The surface this binder covered ran from a helix, through a loop, and onto a strand of its target, a BLUF domain-containing protein from Sphingomonadaceae. The binder, a 64-residue miniprotein, lay against it with two helices. All the structures and binding effects described here came from computer modelling, with nothing measured at the bench.

The target sequence was: MNAYSSHKQFSRLLYISSLDVENSGERPEQTAREIAEASAAHNRLADLTGSLLFIDGCFIQILEGPPEEVEKTFERICCDFRHIDLRLIDLISVSERLFEHWDMACLCEDEETSLALRDGLQEVRFLVGINASQATLQMRSLLDSQSAGSKD

The starting binder was: MSEEERRMRGILFRGYRLAPQGSPELLEAIQVIRSVLASPDYSVEEKLEAMYELAEIIDELEAQ

Co-folded model of the target and the binder:
């Protein structure tokens, strides 16, 4: 093991926004899932991982991977005007991924979302305004709950 | 993608990177400019002028 390895550097980016439904005309939850699916497809090709959370019209997204790919992806989001009130909350260099098993995990509320999951999504929304690291860890924890959950 | 679109993406990204450390006014300026860029009511020239003004603000902040 070499502590000085140059290949260990990833970026992790956290942003928030709101969905602009002015011209969409359809359900916001479906639009959020379509965004997550398109993100997952792109991420597979760009060596990116992450999670997209959608609750009460609000997006919270984590992107991880090679710094250049993370930056290119966020640059594209900046010009995707379906996002309003966009804010970059955190952009840090990390040695390990937190979301390595997901191209883009969708933590997106819909009519079938359990009360427990909905409460967890709202907790992340609250935390993102206070502590970016805690919000990130809570998003990761929600994915563990769903993977280990009662749906086996 | 046009050369102008590439420039816009870069300027906007630079702005968002500085906004957490900058004044609240920078974030408001970025959001206003995004609304200008999204609107059909502004000409290409007007959108470019808005972007150049934002870039000047960002350049000053990065020089600090």
């Amino acid at each position: 093991m070499n502590a000085y390895s140059s290949h260990k550097q990833f970026s992790r980016l956290l942003y928030i926004s709101s969905l602009d439904v002015e011209n969409s005309g359809e359900r916001p939850e479906q639009t959020a899932r379509e965004i997550a699916e398109a993100s997952a497809a792109h991420n597979r090709l760009a060596d990116l991982t992450g999670s997209l959370l959608f609750i009460d019209g609000c997006f919270i997204q984590i992107l991880e991977g090679p710094p250049e790919e993370v930056e290119k992806t966020f640059e594209r989001i900046c010009c995707d005007f379906r996002h309003i009130d966009l804010r970059l909350i955190d952009l840090i260099s990390v040695s390990e991924r937190l979301f390595e098993h997901w191209d883009m995990a969708c933590l997106c509320e819909d009519e079938e979302t359990s009360l427990a999951l909905r409460d967890g999504l709202q907790e992340v929304r609250f935390l993102v305004g206070i502590n970016a690291s805690q919000a990130t860890l809570q998003m990761r924890s929600l994915l563990d709950s769903q993977s280990a959950g009662s749906k086996d | 993608m046009s050369e102008e679109e590439r420039r816009m993406r870069g300027i906007l990204f630079r702005g968002y990177r500085l906004a957490p450390q900058g004044s609240p006014e920078l974030l408001e300026a970025i959001q206003v400019i995004r609304s200008v860029l999204a609107s059909p009511d502004y000409s290409v020239e007007e959108k470019l002028e808005a972007m150049y003004e934002l870039a000047e603000i960002i350049d000053e902040l990065e020089a600090q």

On the target, the helix contributed residues between E71 and C79, the loop D80 to L86, and the strand R87 to L91. Any residue numbered 71 or higher is therefore the target's, and lower numbers are the binder's unless stated otherwise. Each trial made one swap in the current lead, the best design up to that point, which at first was the starting binder.

The first trial was Y16R, in the binder's first helix, where the tyrosine packed against F74, C78, L86 and L88. The variant was predicted to bind far less tightly than the current lead, and it had no dependable docked position. Those target side chains form a greasy patch between helix and strand, and arginine probably brought in a charge that nothing there could compensate.

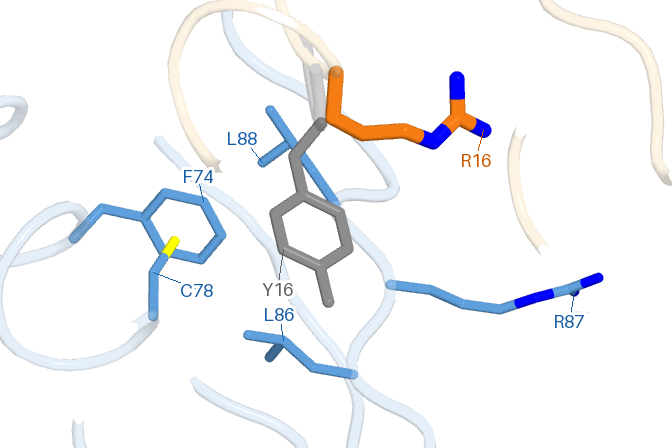
Y16R laid onto the earlier design's pose near F74, C78, L86, R87 and L88, with the old side chain gray, the new one orange and target residues blue. These views use one predicted model apiece and draw its polar contacts as dashes; the text follows the consensus of the predictions, so the two can differ.

Trial 2 was G10H, at a first-helix glycine that only grazed E75. With histidine introduced, binding was predicted to improve greatly, and this became the current lead. H10 hydrogen-bonded to both E71 and E75, which lie a turn apart on the target helix. The likely gain came from offering hydrogen-bond donors to carboxylates that glycine could not engage, and replacing a flexible glycine may also have steadied the binder's helix.

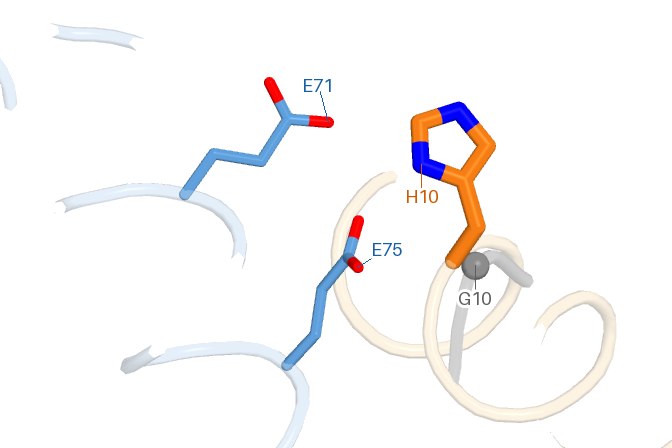
G10H beside the target's E71 and E75.

Trial 3, L12S, changed a first-helix leucine that rested on C78. The prediction was a sharp reduction in binding, with no well-defined complex. Serine is small and polar, so it presumably left the cysteine uncovered, and it may have loosened the binder's own packing too.

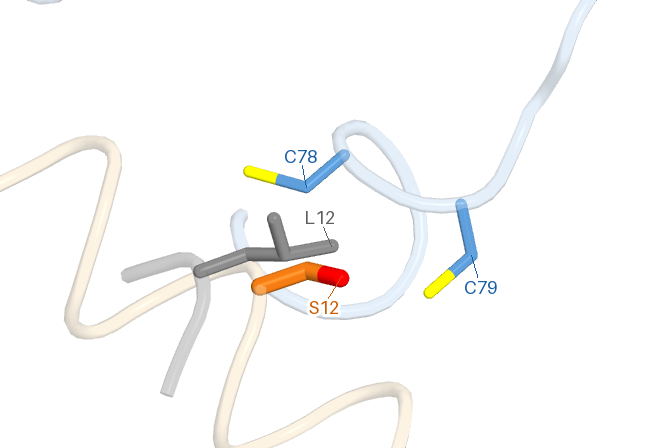
L12S with the target's C78 and C79.

Trial 4 returned to position 16 with Y16W. In the current lead, the tyrosine touched F74, C78, L86, R87 and L88. This variant was expected to bind much more weakly, and the modelling could not place it reliably. Tryptophan is aromatic and largely nonpolar, so its size was the likelier problem: the double ring may not have fitted the space between the target's helix and strand.

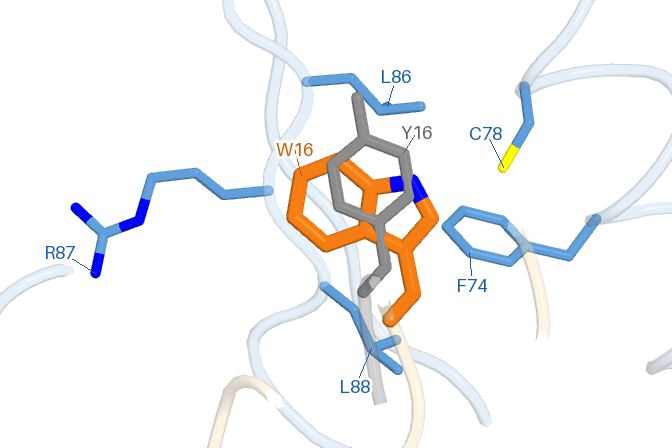
Y16W among the target's F74, C78, L86, R87 and L88.

In trial 5, Y16F took just the hydroxyl off that tyrosine, at the same patch around F74 and L88. Predicted binding improved, and the current lead now carried G10H+Y16F. Phenylalanine touched the same target residues as tyrosine, so the contacts alone did not explain the gain. A reasonable inference is that the ring already fitted well, while the hydroxyl paid a price for leaving water and entering nonpolar surroundings.

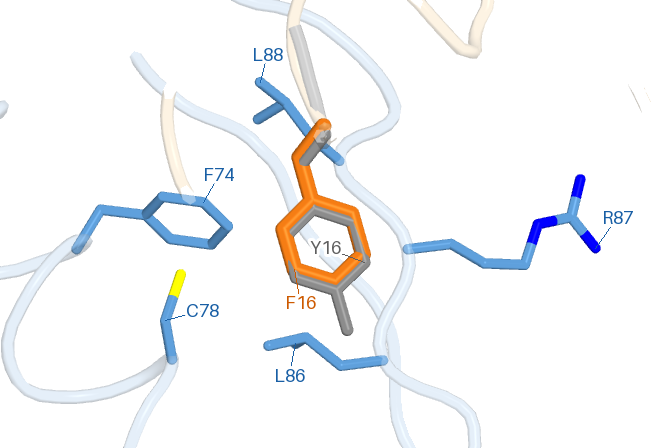
Y16F among the target's F74, C78, L86, R87 and L88.

Trial 6 was F16K, replacing the ring that now sat against F74, C78, L86, R87 and L88. The computed effect was a large loss of binding, and no convincing arrangement of the two proteins emerged. Like arginine, lysine would put a flexible, charged chain on a hydrophobic patch, close to the target's own positive R87. Together, the variants here suggested a site that was selective for both size and polarity.

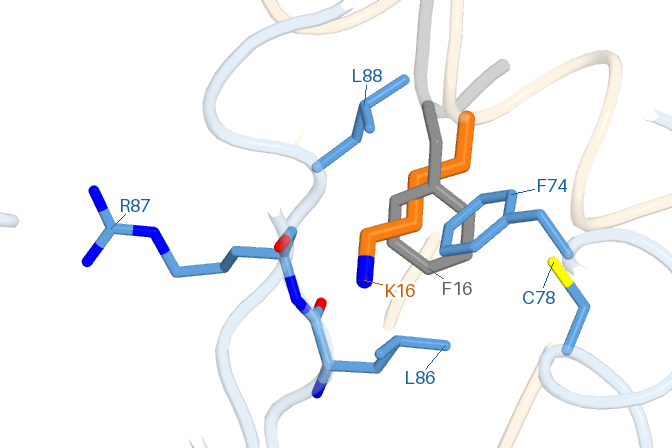
F16K laid onto the earlier design's pose, with the target's F74, C78, L86, R87 and L88.

Trial 7 repeated L12S, this time with F16 in place, and the leucine's partner was still C78. The variant was predicted to bind far less tightly than the current lead, once more without a settled position on the target. The improvement at 16 evidently could not make up for losing this neighbouring hydrophobic side chain.

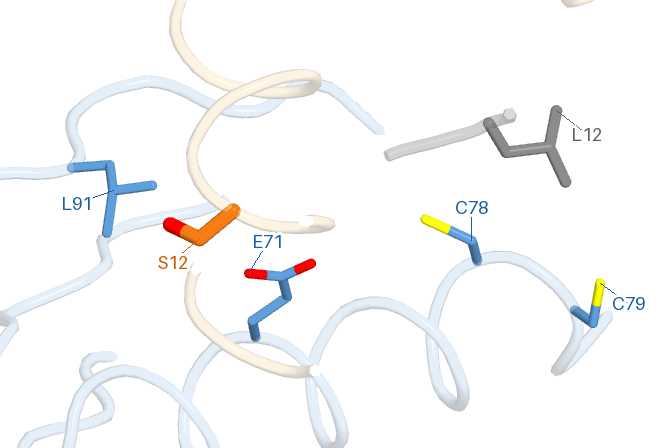
L12S laid onto the earlier design's pose, with the target's E71, C78, C79 and L91.

Trial 8 was F13M. This first-helix phenylalanine spanned E71, F74 and E75 on the target helix and L91 on the strand. With methionine there, binding was expected to weaken. M13 kept the contacts with the helix but no longer reached L91. Nearby, R17 gained a salt bridge to E71, while H10 lost its hydrogen bond to the same glutamate. A slim, flexible chain probably could not fill the space as the broad ring had, and the new salt bridge seemed not to cover the loss.

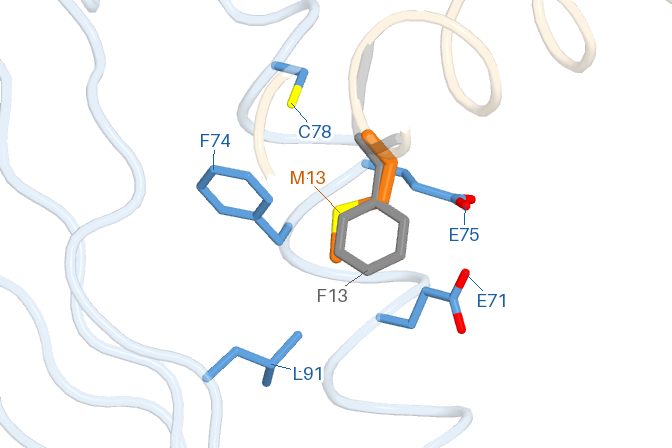
F13M with the target's E71, F74, E75, C78 and L91.

Trial 9, R34K, moved to the binder's second helix. The arginine hydrogen-bonded to the backbone of C78, D80 and H83, and packed against F81 and L86. The modelled result was a steep drop in binding, with no trustworthy docking. Since lysine keeps the positive charge, the geometry of arginine was probably what counted. Its flat guanidinium group can donate to several backbone carbonyls at once where the target helix ends and the loop begins, which lysine's single amino group would struggle to match.

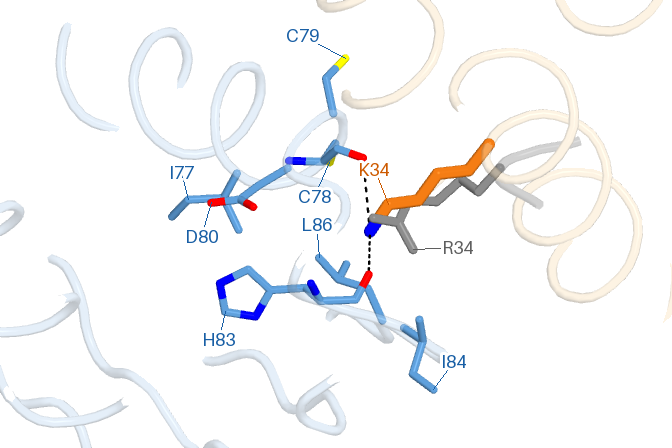
R34K with the target's I77, C78, C79, D80, H83, I84 and L86.

Trial 10 was R17V, at a first-helix arginine that leaned on L91. The variant was predicted to bind about as tightly as the current lead, which stayed unchanged. Valine made only glancing contact with L88 and L91. Neither the charge nor the length of the arginine appeared to contribute much here.

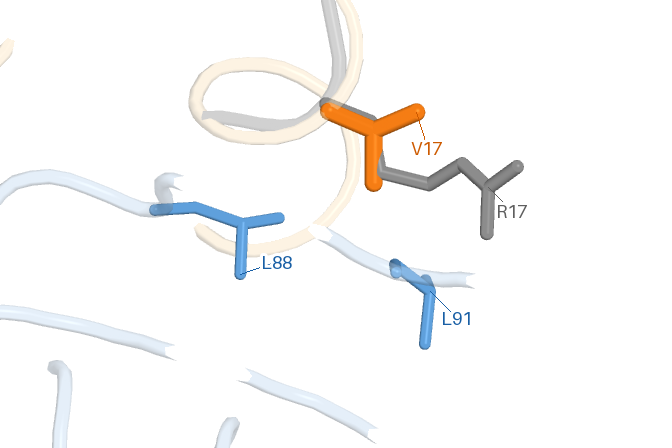
R17V near the target's L88 and L91.

In trial 11, L27F altered a second-helix leucine that lay against R87. With phenylalanine introduced, predicted binding weakened. The ring still packed on R87, but over on the first helix R9 lost its contact with C79. Aromatic rings can stack well on arginine, yet this bulkier side chain may have nudged the binder out of its seat. The contacts did not show how that would happen.

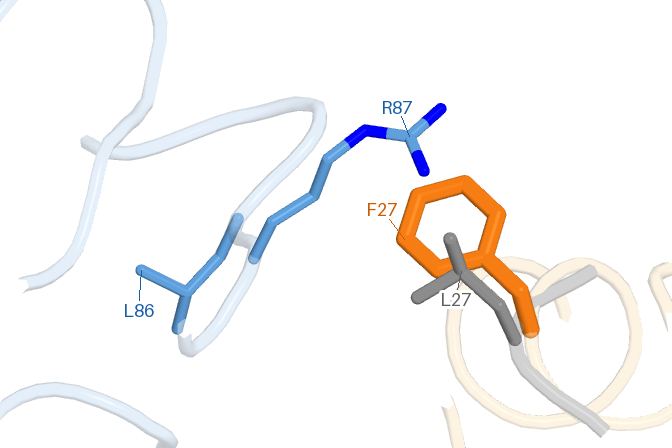
L27F beside the target's L86 and R87.

Trial 12 was Q31E, also in the second helix, where the glutamine packed on D85 and hydrogen-bonded to the backbone of L86. The swap was computed to reduce binding. Glutamate kept a backbone hydrogen bond but placed a negative charge close to D85. In addition, F16 came away from R87 and L88, and R34 from L86. Repulsion between the carboxylates plausibly eased the binder off the loop and strand, so a change of charge with little change in shape was felt well beyond its own site.

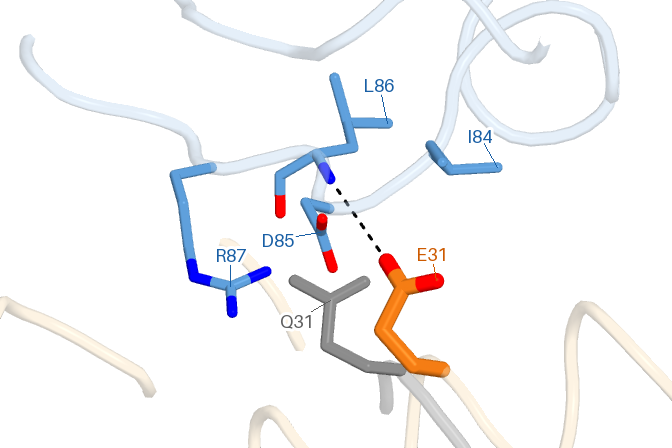
Q31E with the target's I84, D85, L86 and R87.

Trial 13, F13L, revisited the phenylalanine that bridged E71, F74 and E75 to L91. This variant was expected to bind less tightly than the current lead. Leucine behaved just as methionine had: the L91 contact went, R17 formed a salt bridge with E71, and H10 lost its hydrogen bond there. Seeing the same pattern with two aliphatic side chains suggested that being hydrophobic was not enough, and that the position needed the reach of a ring.

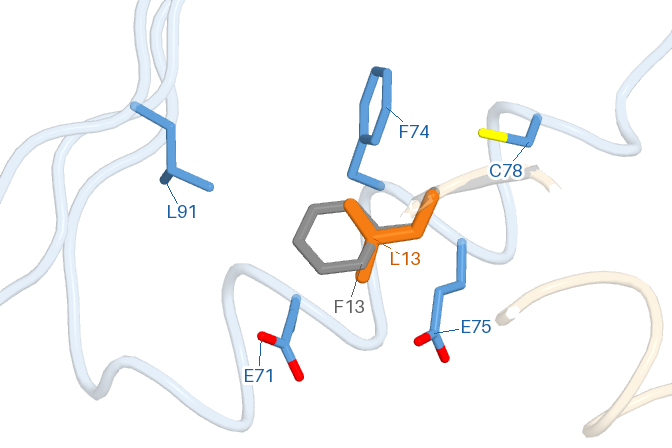
F13L with the target's E71, F74, E75, C78 and L91.

Trial 14 was L27A, shortening the leucine that lay on R87. With alanine in its place, binding was predicted to weaken. A27 made no consistent contact with the target, presumably because a methyl group could not reach the arginine's side chain. Taken with the phenylalanine result, this pointed to a preference for a medium-sized hydrophobic residue.

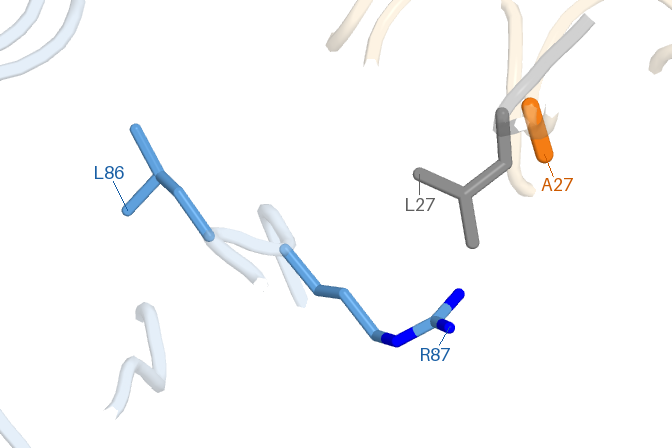
L27A beside the target's L86 and R87.

Trial 15, L37Y, changed a second-helix leucine that packed against F81 in the target loop. The prediction was a large reduction in binding. Tyrosine only brushed F81, and F16 lost its contact with L88. Although two aromatic rings might seem natural partners, the longer, stiffer tyrosine probably could not take up leucine's position and disturbed the fit across the interface.

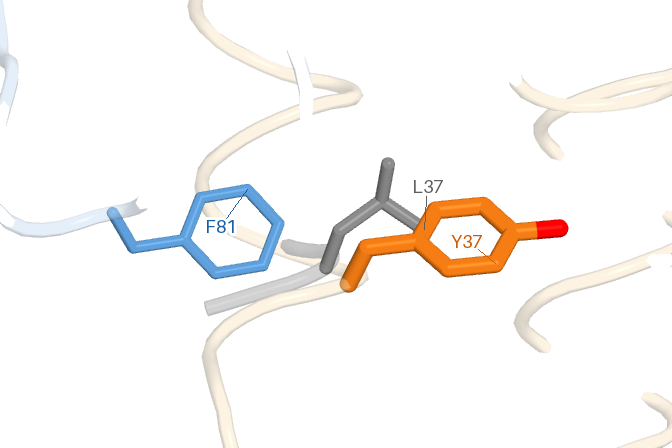
L37Y near the target's F81.

Trial 16 was P20M, at a first-helix proline that made only slight contact with L88. The variant was predicted to bind more tightly, and it became the current lead, carrying G10H+Y16F+P20M. Methionine packed against L88, D90 and L91. Its long, adaptable side chain likely helped by covering strand surface that proline had left open, and removing a proline may also have eased the helix.

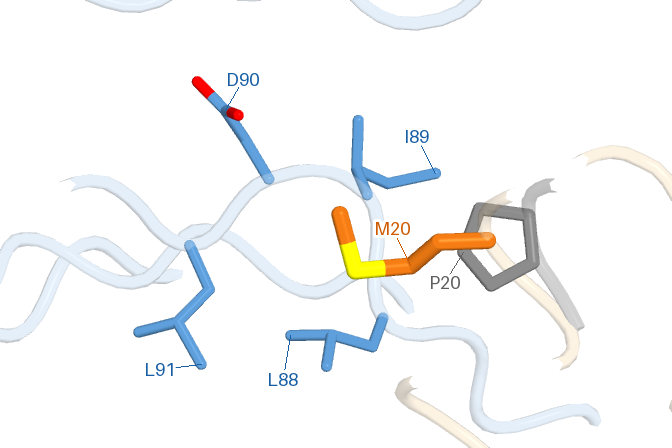
P20M along the target's L88, I89, D90 and L91.

Trial 17 was F13W, again at the ring that contacted E71, F74, E75 and L91. With tryptophan introduced, binding was expected to stay about the same, and the current lead kept its phenylalanine. W13 preserved all those contacts, reached the target's L13, and added a hydrogen bond to E71. The contacts did not explain why these additions brought no clear gain. Still, keeping L91 along with the predicted affinity fitted the idea that this site needed a broad aromatic side chain, and it evidently had more room than position 16.

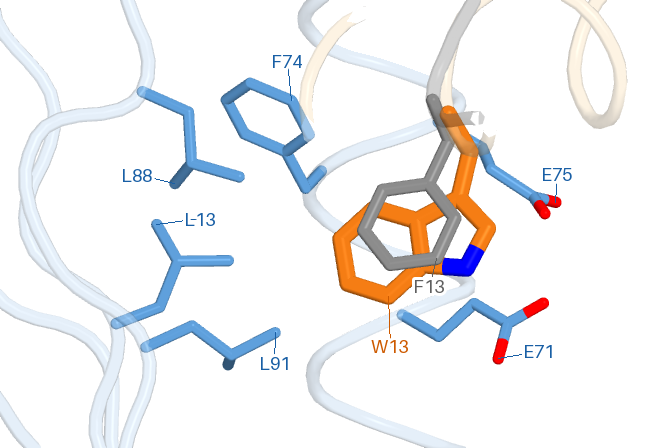
F13W with the target's L13, E71, F74, E75, L88 and L91.

Trial 18, A38G, removed a second-helix methyl group that rested on F81. The computed effect on binding was negligible, and the swap was not carried forward. Glycine hardly met F81 at all, so the alanine's contact was probably a minor one at the rim of the interface.

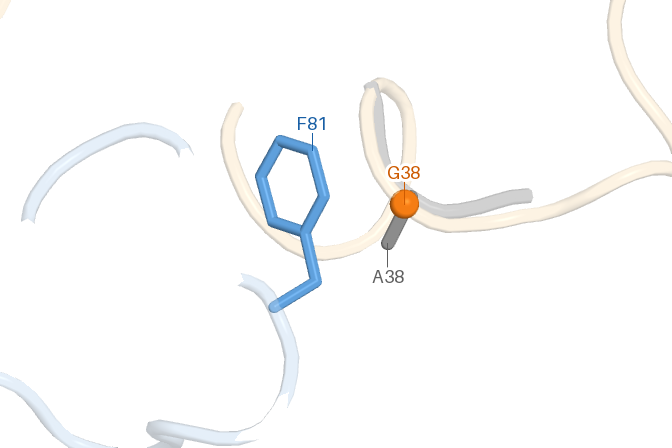
A38G near the target's F81.

The best design overall was G10H+Y16F+P20M, with all its swaps in the first helix. It was predicted to bind far more tightly than the starting binder, through a confidently modelled interface.

Its sequence was: MSEEERRMRHILFRGFRLAMQGSPELLEAIQVIRSVLASPDYSVEEKLEAMYELAEIIDELEAQ

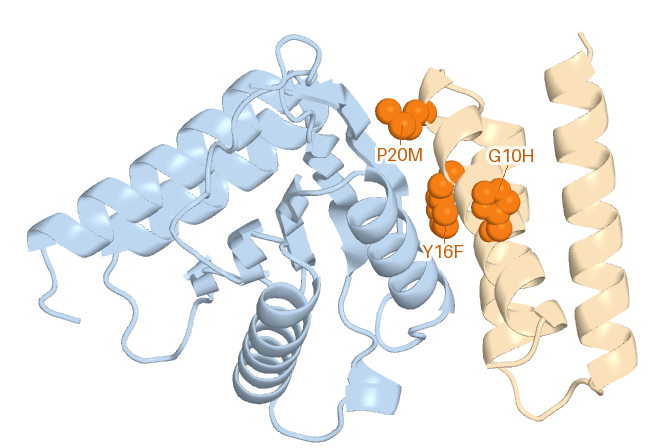
The whole final complex, with the target pale blue, the binder pale orange and the side chains that differ from the start shown as orange spheres.

What the predictions favored against this target was close-fitting hydrophobic cover from its helix across to its strand, bordered by well-placed hydrogen bonds. On the binder's first helix, that meant phenylalanine at 16 on the patch of F74, C78, L86 and L88, leucine at 12 on C78, phenylalanine or tryptophan at 13 to reach L91, and methionine at 20 along the strand. Histidine at 10 supplied hydrogen bonds to E71 and E75. On the second helix, they favored arginine at 34 for the backbone of C78, D80 and H83, neutral glutamine at 31 beside D85, and leucines at 27 and 37 against R87 and F81. Positions 17 and 38 tolerated the smaller residues tried. The predictions argued against positive charge or extra bulk at 16, a small polar residue at 12, aliphatic replacements at 13, lysine at 34, negative charge next to D85, alanine at 27, and aromatic rings at 27 or 37.